Our target is a P27 family phage terminase small subunit from Peptoniphilus, or possibly one domain of it.

Here is its sequence: MEKKKDEKAYKRDINRMMKQVGTYNKSFEITINTFAKLLYDYQETLAMFEKTGGNVVISHTNKNGSTNIIKNPLYQSIEKMRADIITYARELGLTPAGLKKLNQELQEEKESPLDSILEKLQ

The site is mostly helical, with hydrophobic side chains interspersed among charged and polar ones.

We start from this 64-residue minibinder, which has no reliable placement on the target: SLSEPVVKLRVDIADIAPEHEFDQFLAENGGLSEKEVRRARRKHDKAAKKYLKNLRKWLRKQVQ

In silico complex, binder last:
Amino acid sequence: MEKKKDEKAYKRDINRMMKQVGTYNKSFEITINTFAKLLYDYQETLAMFEKTGGNVVISHTNKNGSTNIIKNPLYQSIEKMRADIITYARELGLTPAGLKKLNQELQEEKESPLDSILEKLQ
Amino acid sequence: SLSEPVVKLRVDIADIAPEHEFDQFLAENGGLSEKEVRRARRKHDKAAKKYLKNLRKWLRKQVQ
């Protein structure tokens, strides 16, 4: 049986990672708490999305009997959560691009296709 | 060096980025049927899997 992380476990792991990479600061405490809750909520919402079929779009029949294709409300929550997770991870220095920004020493312009892809993916 | 739970968290975060890119693709291409979304998903996942495999290798090397 796989164990799901609870919110406190996410917070502990975020704290440990930030301390090991050198980005931890007391001023991030609120952001860390929000990120931990967000990771937990994403895990739960993704599980619900999969349990209900994992459909990005669903049929919606209005009162007239007409049927429309609409975005699944669970998916709407998931896509927002993904965008937010990437933002928080970058802000806390937990992606390569975010760590570089926080360390800010030799930021010479060295743009490459790989660096752009890594920035988006991390 | 980073601990295993910390490495796992960084890998899990890295996996979210390609999902976010697919989310953006869907937002820009409204009106797709369920079948069309599944087809696009398969193509996206195949292209992303190879890159993510290499990225995960790179991230795990940073732990050592």
């Amino acid at each position: 049986m796989e164990k799901k992380k609870d919110e406190k476990a996410y917070k502990r792991d975020i704290n440990r990672m930030m301390k090991q990479v050198g980005t931890y600061n007391k001023s991030f405490e609120i952001t860390i708490n929000t990120f931990a809750k967000l990771l937990y909520d994403y895990q739960e919402t993704l599980a619900m999305f999969e349990k209900t079929g994992g459909n990005v779009v669903i049929s919606h029949t209005n009162k007239n009997g007409s049927t429309n294709i609409i975005k699944n409300p669970l998916y709407q929550s998931i896509e927002k959560m993904r965008a937010d997770i990437i933002t928080y991870a970058r802000e806390l220095g937990l992606t390569p691009a975010g760590l570089k920004k926080l360390n800010q020493e030799l930021q010479e312009e060295k743009e490459s296709p790989l660096d752009s892809i890594l920035e988006k993916l991390q | 060096s980073l601990s295993e739970p910390v490495v796992k968290l960084r890998v899990d975060i890295a996996d979210i980025a390609p999902e976010h890119e697919f989310d953006q693709f869907l937002a820009e291409n409204g009106g797709l049927s369920e079948k069309e979304v599944r087809r696009a998903r398969r193509k996206h996942d195949k292209a992303a899997k190879k890159y993510l495999k290499n990225l995960r290798k790179w991230l795990r090397k940073q732990v050592q």

Every structure and binding outcome here is computed rather than measured.

When L to F at position 2, R to L at position 10 and V to P at position 63 enter the starting design, predicted binding improves. The binder now settles into place. Its F2, in the opening loop, rests on target Q20 and V21, and its L10, in the first helix, meets target M17 and L99. Binder P63 makes no lasting contact. Leucine plausibly suits those greasy neighbours better than arginine, though we cannot divide the credit. All three mutations carry forward as the running best.

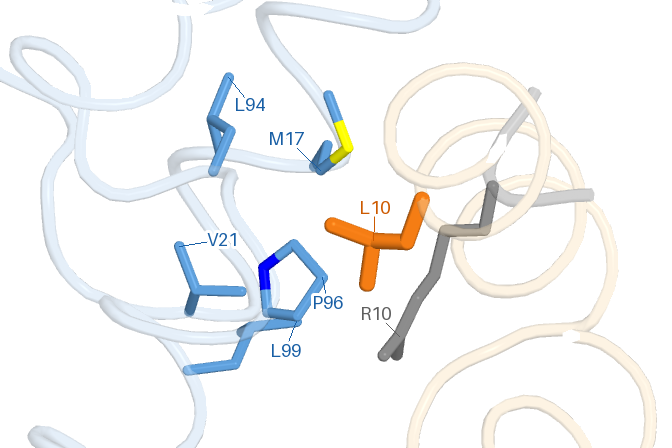
R to L at position 10 near target M17, V21, L94, P96 and L99, with the old side chain gray, the new orange and target residues blue. These views use one predicted model apiece and draw its polar contacts as dashes; the text goes by what most predictions agree on, which may be fewer bonds.

Here is the call for L to K at position 10, I to V at position 16 and E to Y at position 19: predicted binding is sharply down. No clear pose survives. Lysine brings charge to a hydrophobic patch, valine shortens a side chain that lay against target Y42, R82, I85 and I86, and tyrosine cannot keep the salt bridge to target R82. Any of these could be responsible.

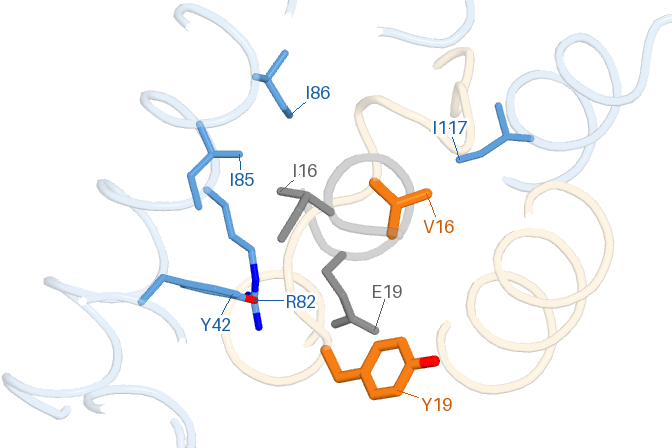
I to V at position 16 and E to Y at position 19, overlaid on the earlier pose near target Y42, R82, I85 and I86.

In the mutant with L to R at position 26, modelled recognition is poorer than in the running best. This first-helix leucine only grazed target Y75, yet the placement becomes uncertain. So light a contact hardly explains the loss.

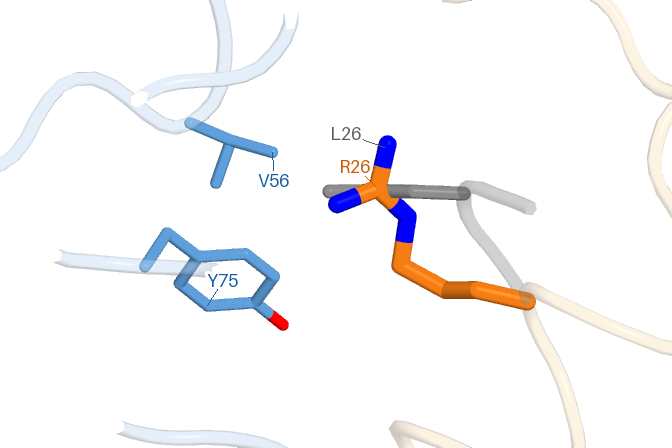
L to R at position 26, beside target V56 and Y75.

With P to V at position 5, Y to D at position 51 and L to A at position 55, engagement is predicted to fade greatly. The pose is no longer defined. In the binder's second helix, Y51 leaned on target L114, while L55 brushed target P96 and L114. Aspartate and alanine offer less hydrophobic surface, but losing the proline near target R16 may also matter.

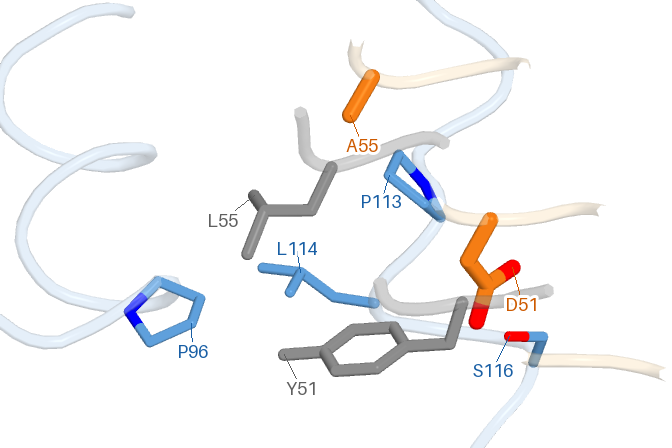
Y to D at position 51 and L to A at position 55, overlaid on the earlier pose near target P96 and L114.

Let's talk about P to M at position 5. It badly hurts predicted binding and leaves no dependable pose. Binder P5 only skimmed target R16, so its value may be structural: proline restricts the backbone and often suits the start of a helix.

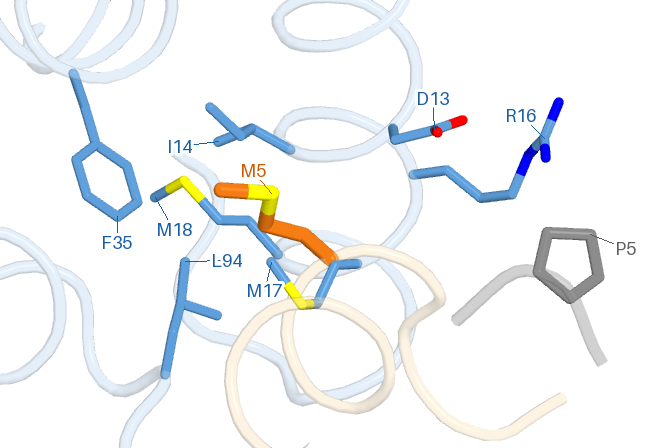
P to M at position 5, overlaid on the earlier pose near target D13, R16 and M17.

When F to S at position 2, L to V at position 10 and N to W at position 54 enter the running best, computed binding declines steeply. The binder loses its defined seat. Its N54 had no stable partner, so I suspect the smaller side chains at 2 and 10, which would cover less of target Q20, V21, M17 and L99.

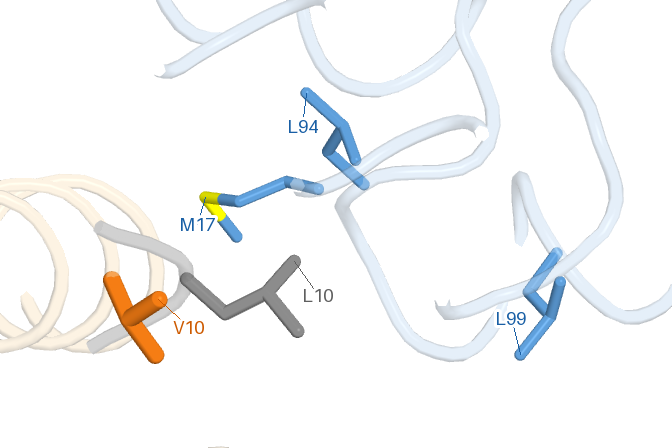
L to V at position 10, with target M17, L94 and L99.

Here is the call for V to T at position 6, I to F at position 13 and E to S at position 21: predicted binding is far down. Again the placement is unresolved. Threonine adds polarity against target R16, M17 and Q20, phenylalanine may crowd target M17 and F35, and serine may fall short of target I117 and L121.

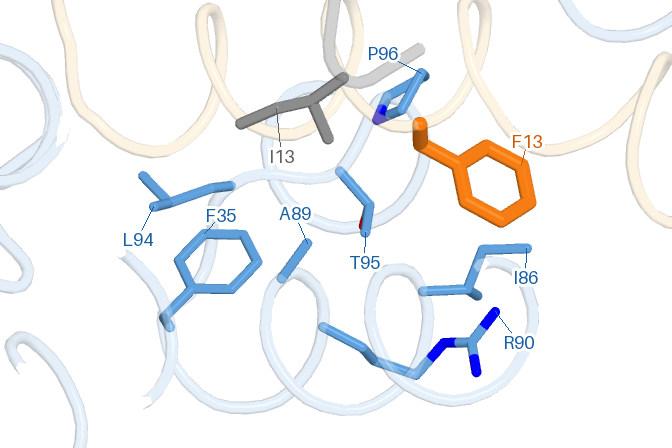
I to F at position 13, overlaid on the earlier pose near target F35, A89 and L94.

In the mutant with L to F at position 10, modelled recognition about equals that of the running best. The ring keeps target M17 and L99 and also reaches V21. This patch apparently accepts a larger hydrophobe without rewarding it, so leucine stays.

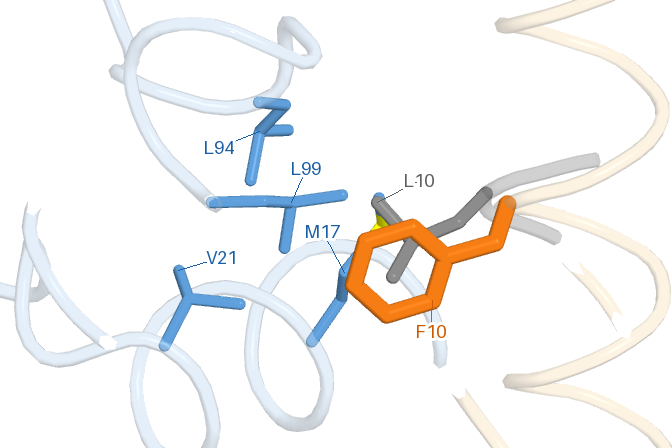
L to F at position 10, with target M17, V21, L94 and L99.

With L to F at position 9, K to R at position 43 and L to Y at position 55, engagement is predicted to intensify greatly. The binder shifts. Its F9 retains target D13, I14 and M17 but lets go of Y10. Its Y55 sits against target P96, which leucine only brushed, and position 43 stays out of steady contact. The two rings may fit the surface better, although neither is tested alone. All three mutations join the running best.

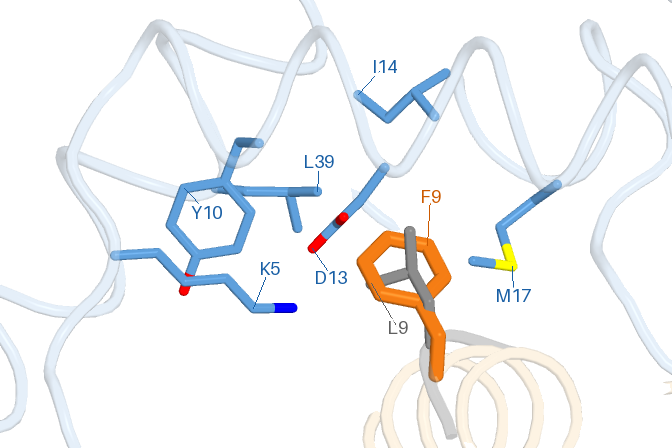
L to F at position 9, with target Y10, D13, I14, M17 and L39.

Let's talk about S to I at position 3, I to V at position 16 and E to D at position 19. Together they severely hurt predicted binding, and no convincing pose remains. Binder S3 lightly touched target Q20. The other two mutations look conservative, but each removes a carbon, perhaps loosening the fit around target I85 and the salt bridge to target R82.

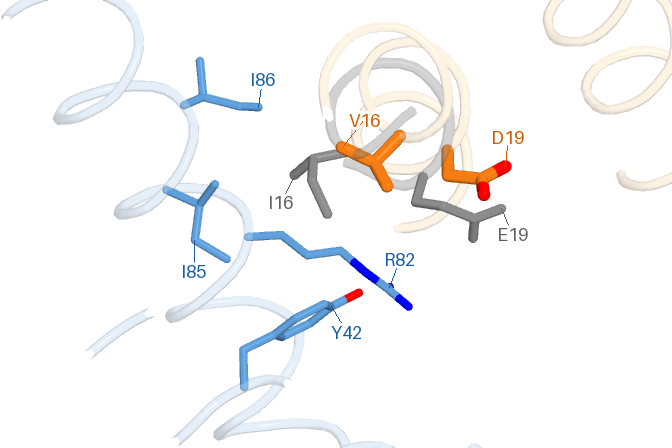
I to V at position 16 and E to D at position 19, overlaid on the earlier pose near target Y42, R82, I85 and I86.

When F to V at position 9, D to Y at position 23 and Y to F at position 55 are introduced, computed binding declines drastically. The placement becomes unreliable. Binder D23 made a hydrogen bond to target Y75 and a salt bridge to target R82, a pairing that neutral tyrosine cannot reproduce. Losing the ring at 9 or the hydroxyl at 55 could contribute too.

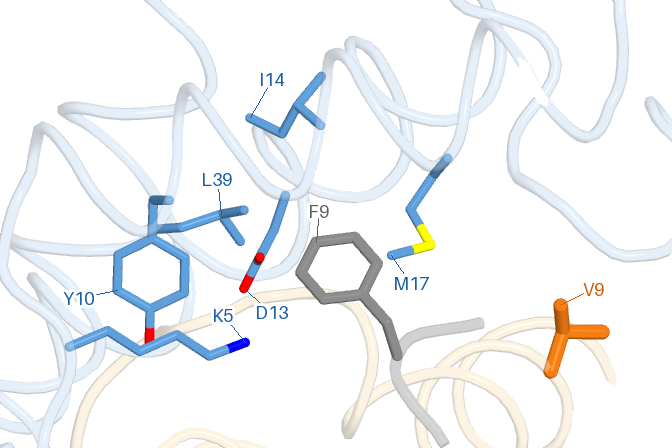
F to V at position 9, overlaid on the earlier pose near target D13, I14 and M17.

Here is the call for F to W at position 9, A to V at position 14 and A to Y at position 17: predicted binding is heavily down. All three enlarge first-helix side chains, facing target M17, P96 and I86 respectively. Crowding may be why this mutant finds no settled pose.

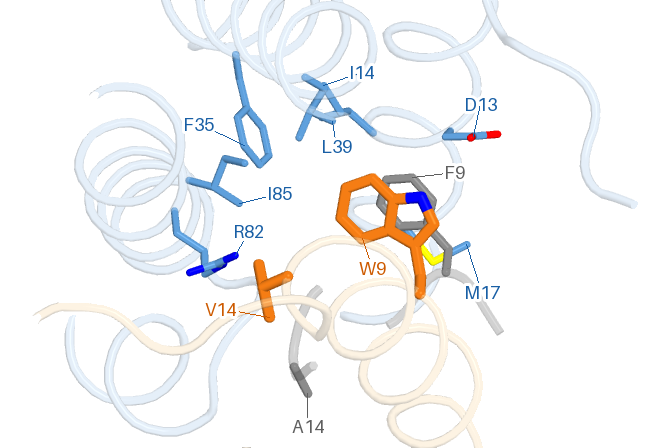
F to W at position 9 and A to V at position 14, with target D13, I14, M17, F35 and L39.

In the mutant with E to R at position 34, modelled recognition is much poorer than in the running best. Neither side chain holds a target contact from this second-helix position. Elsewhere, binder L10 loses target L99, and binder W58 loses target K100. The charge reversal may act indirectly, but the contacts don't show how.

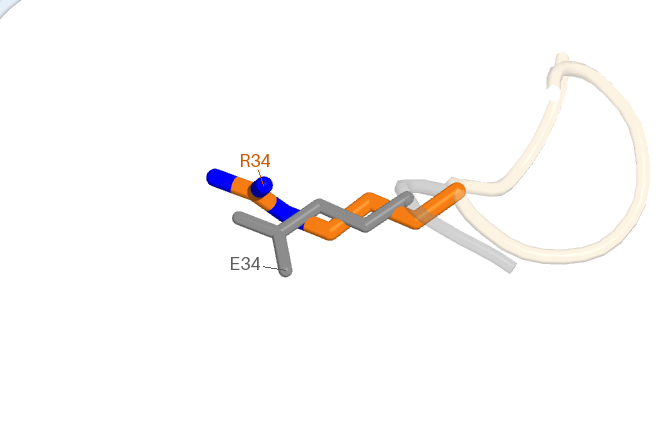
E to R at position 34, with no target residue close enough to draw.

With P to W at position 5, A to D at position 14 and Q to P at position 64, engagement is expected to fade sharply. There is no trustworthy pose. Replacing binder P5 has already proved costly alone, and aspartate puts a charge where alanine met nonpolar target P96. Binder Q64 only grazed target Q20.

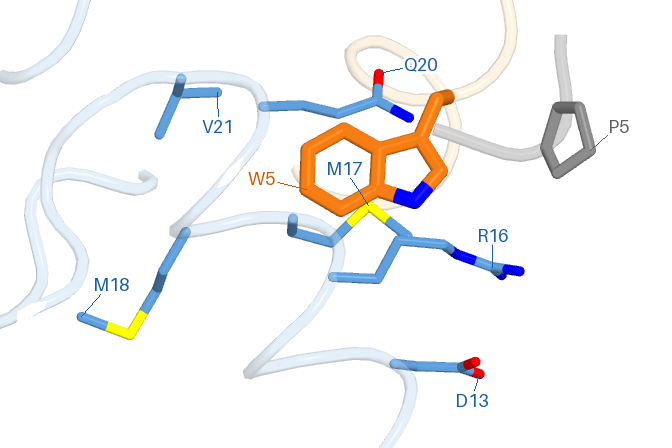
P to W at position 5, overlaid on the earlier pose near target R16, M17 and Q20.

Let's talk about P to L at position 18. It helps predicted binding, though neither residue steadily touches the target. Proline within a helix interrupts backbone hydrogen bonding, so leucine may let the first helix relax. Binder A17 now rests on target I86 in place of binder I16, and binder E19 loses its salt bridge to target R82, so that bridge appears dispensable. The running best takes this mutation.

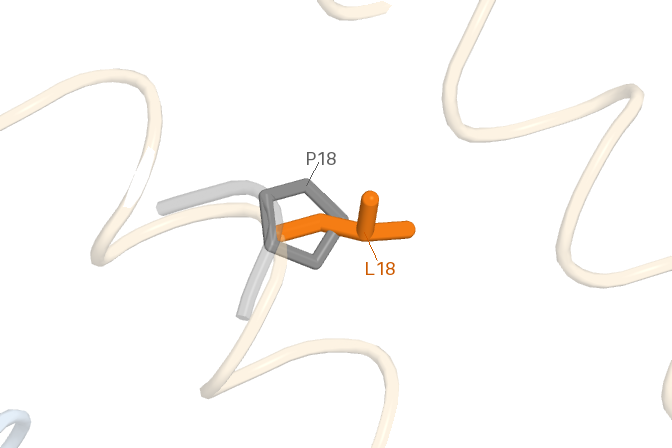
P to L at position 18, with no target residue close enough to draw.

When F to L at position 2, A to K at position 14 and H to R at position 20 are introduced, computed binding falls steeply. Binder position 2 releases target Q20 and V21, position 14 leaves target P96, and position 20 keeps target A83 but loses I86. The pose moves, and binder S3 loses its backbone hydrogen bond to target Q20. New contacts from binder F9 and W58 apparently cannot compensate.

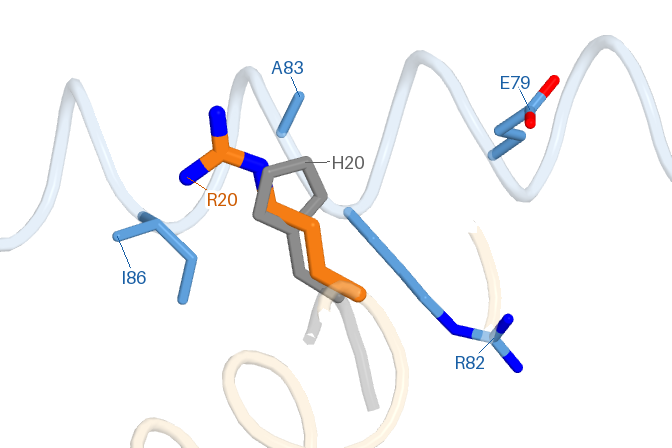
H to R at position 20, with target E79, R82, A83 and I86.

Here is the call for P to V at position 5, A to R at position 17 and Q to N at position 64: predicted binding is far down. Binder R17 keeps target I86 and hydrogen bonds to the backbone of target L121 and Q122, but it lies near target R90, which may repel it. Positions 5 and 64 keep their glancing contacts, while binder F9 loses target I14 and binder L10 loses target L99. The missing proline is another suspect.

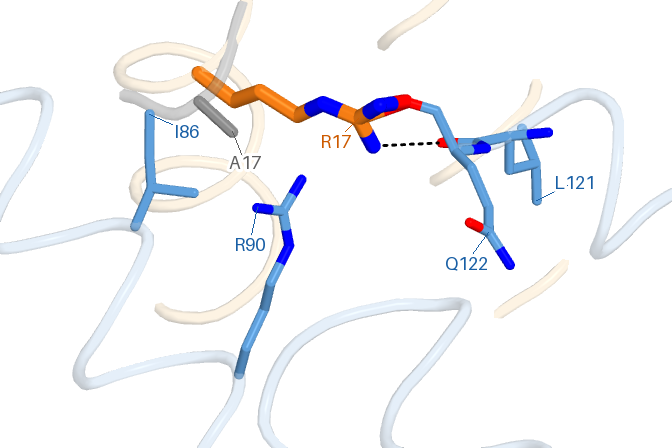
A to R at position 17, with target I86, R90, L121 and Q122.

The best design overall therefore carries F2, F9, L10, L18, R43, Y55 and P63. It has a confidently modelled interface and is predicted to bind far better than the start.

Here is its sequence: SFSEPVVKFLVDIADIALEHEFDQFLAENGGLSEKEVRRARRRHDKAAKKYLKNYRKWLRKQPQ

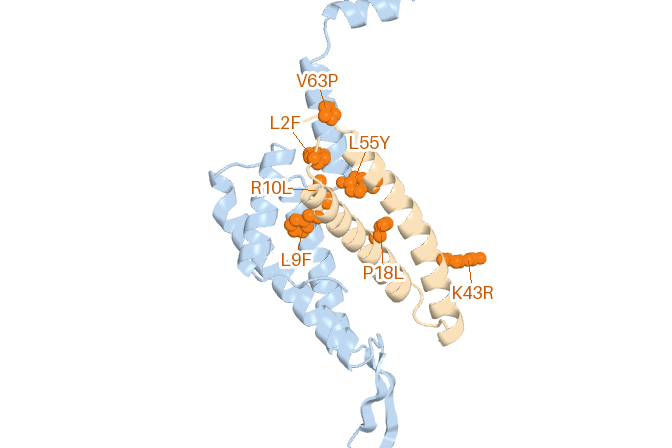
The final complex, with the target pale blue, the binder pale orange and side chains that differ from the start as orange spheres.

So what does this target want? The predictions favor a hydrophobic face on the binder's first helix, with V6, F9, I13 and leucine or phenylalanine at 10 gathered around target M17. Further along, they favor small alanines at 14 and 17 against target P96 and I86, isoleucine at 16 against target Y42 and I85, histidine at 20 against target A83 and I86, and acids at 19 and 23 near target R82. Around that core, binder F2 covers target V21, binder Y55 and W58 cover target P96 and L99, and binder S3 and Q62 hydrogen bond to target Q20 and N103.

Single mutations support keeping binder P5, L26 and E34, and having leucine rather than proline at 18. With less certainty, since those mutations came in groups, the predictions argue against charge at 10, 14 or 17, extra bulk at 13, 14 or 17, and smaller side chains at 2, 9, 10 or 16.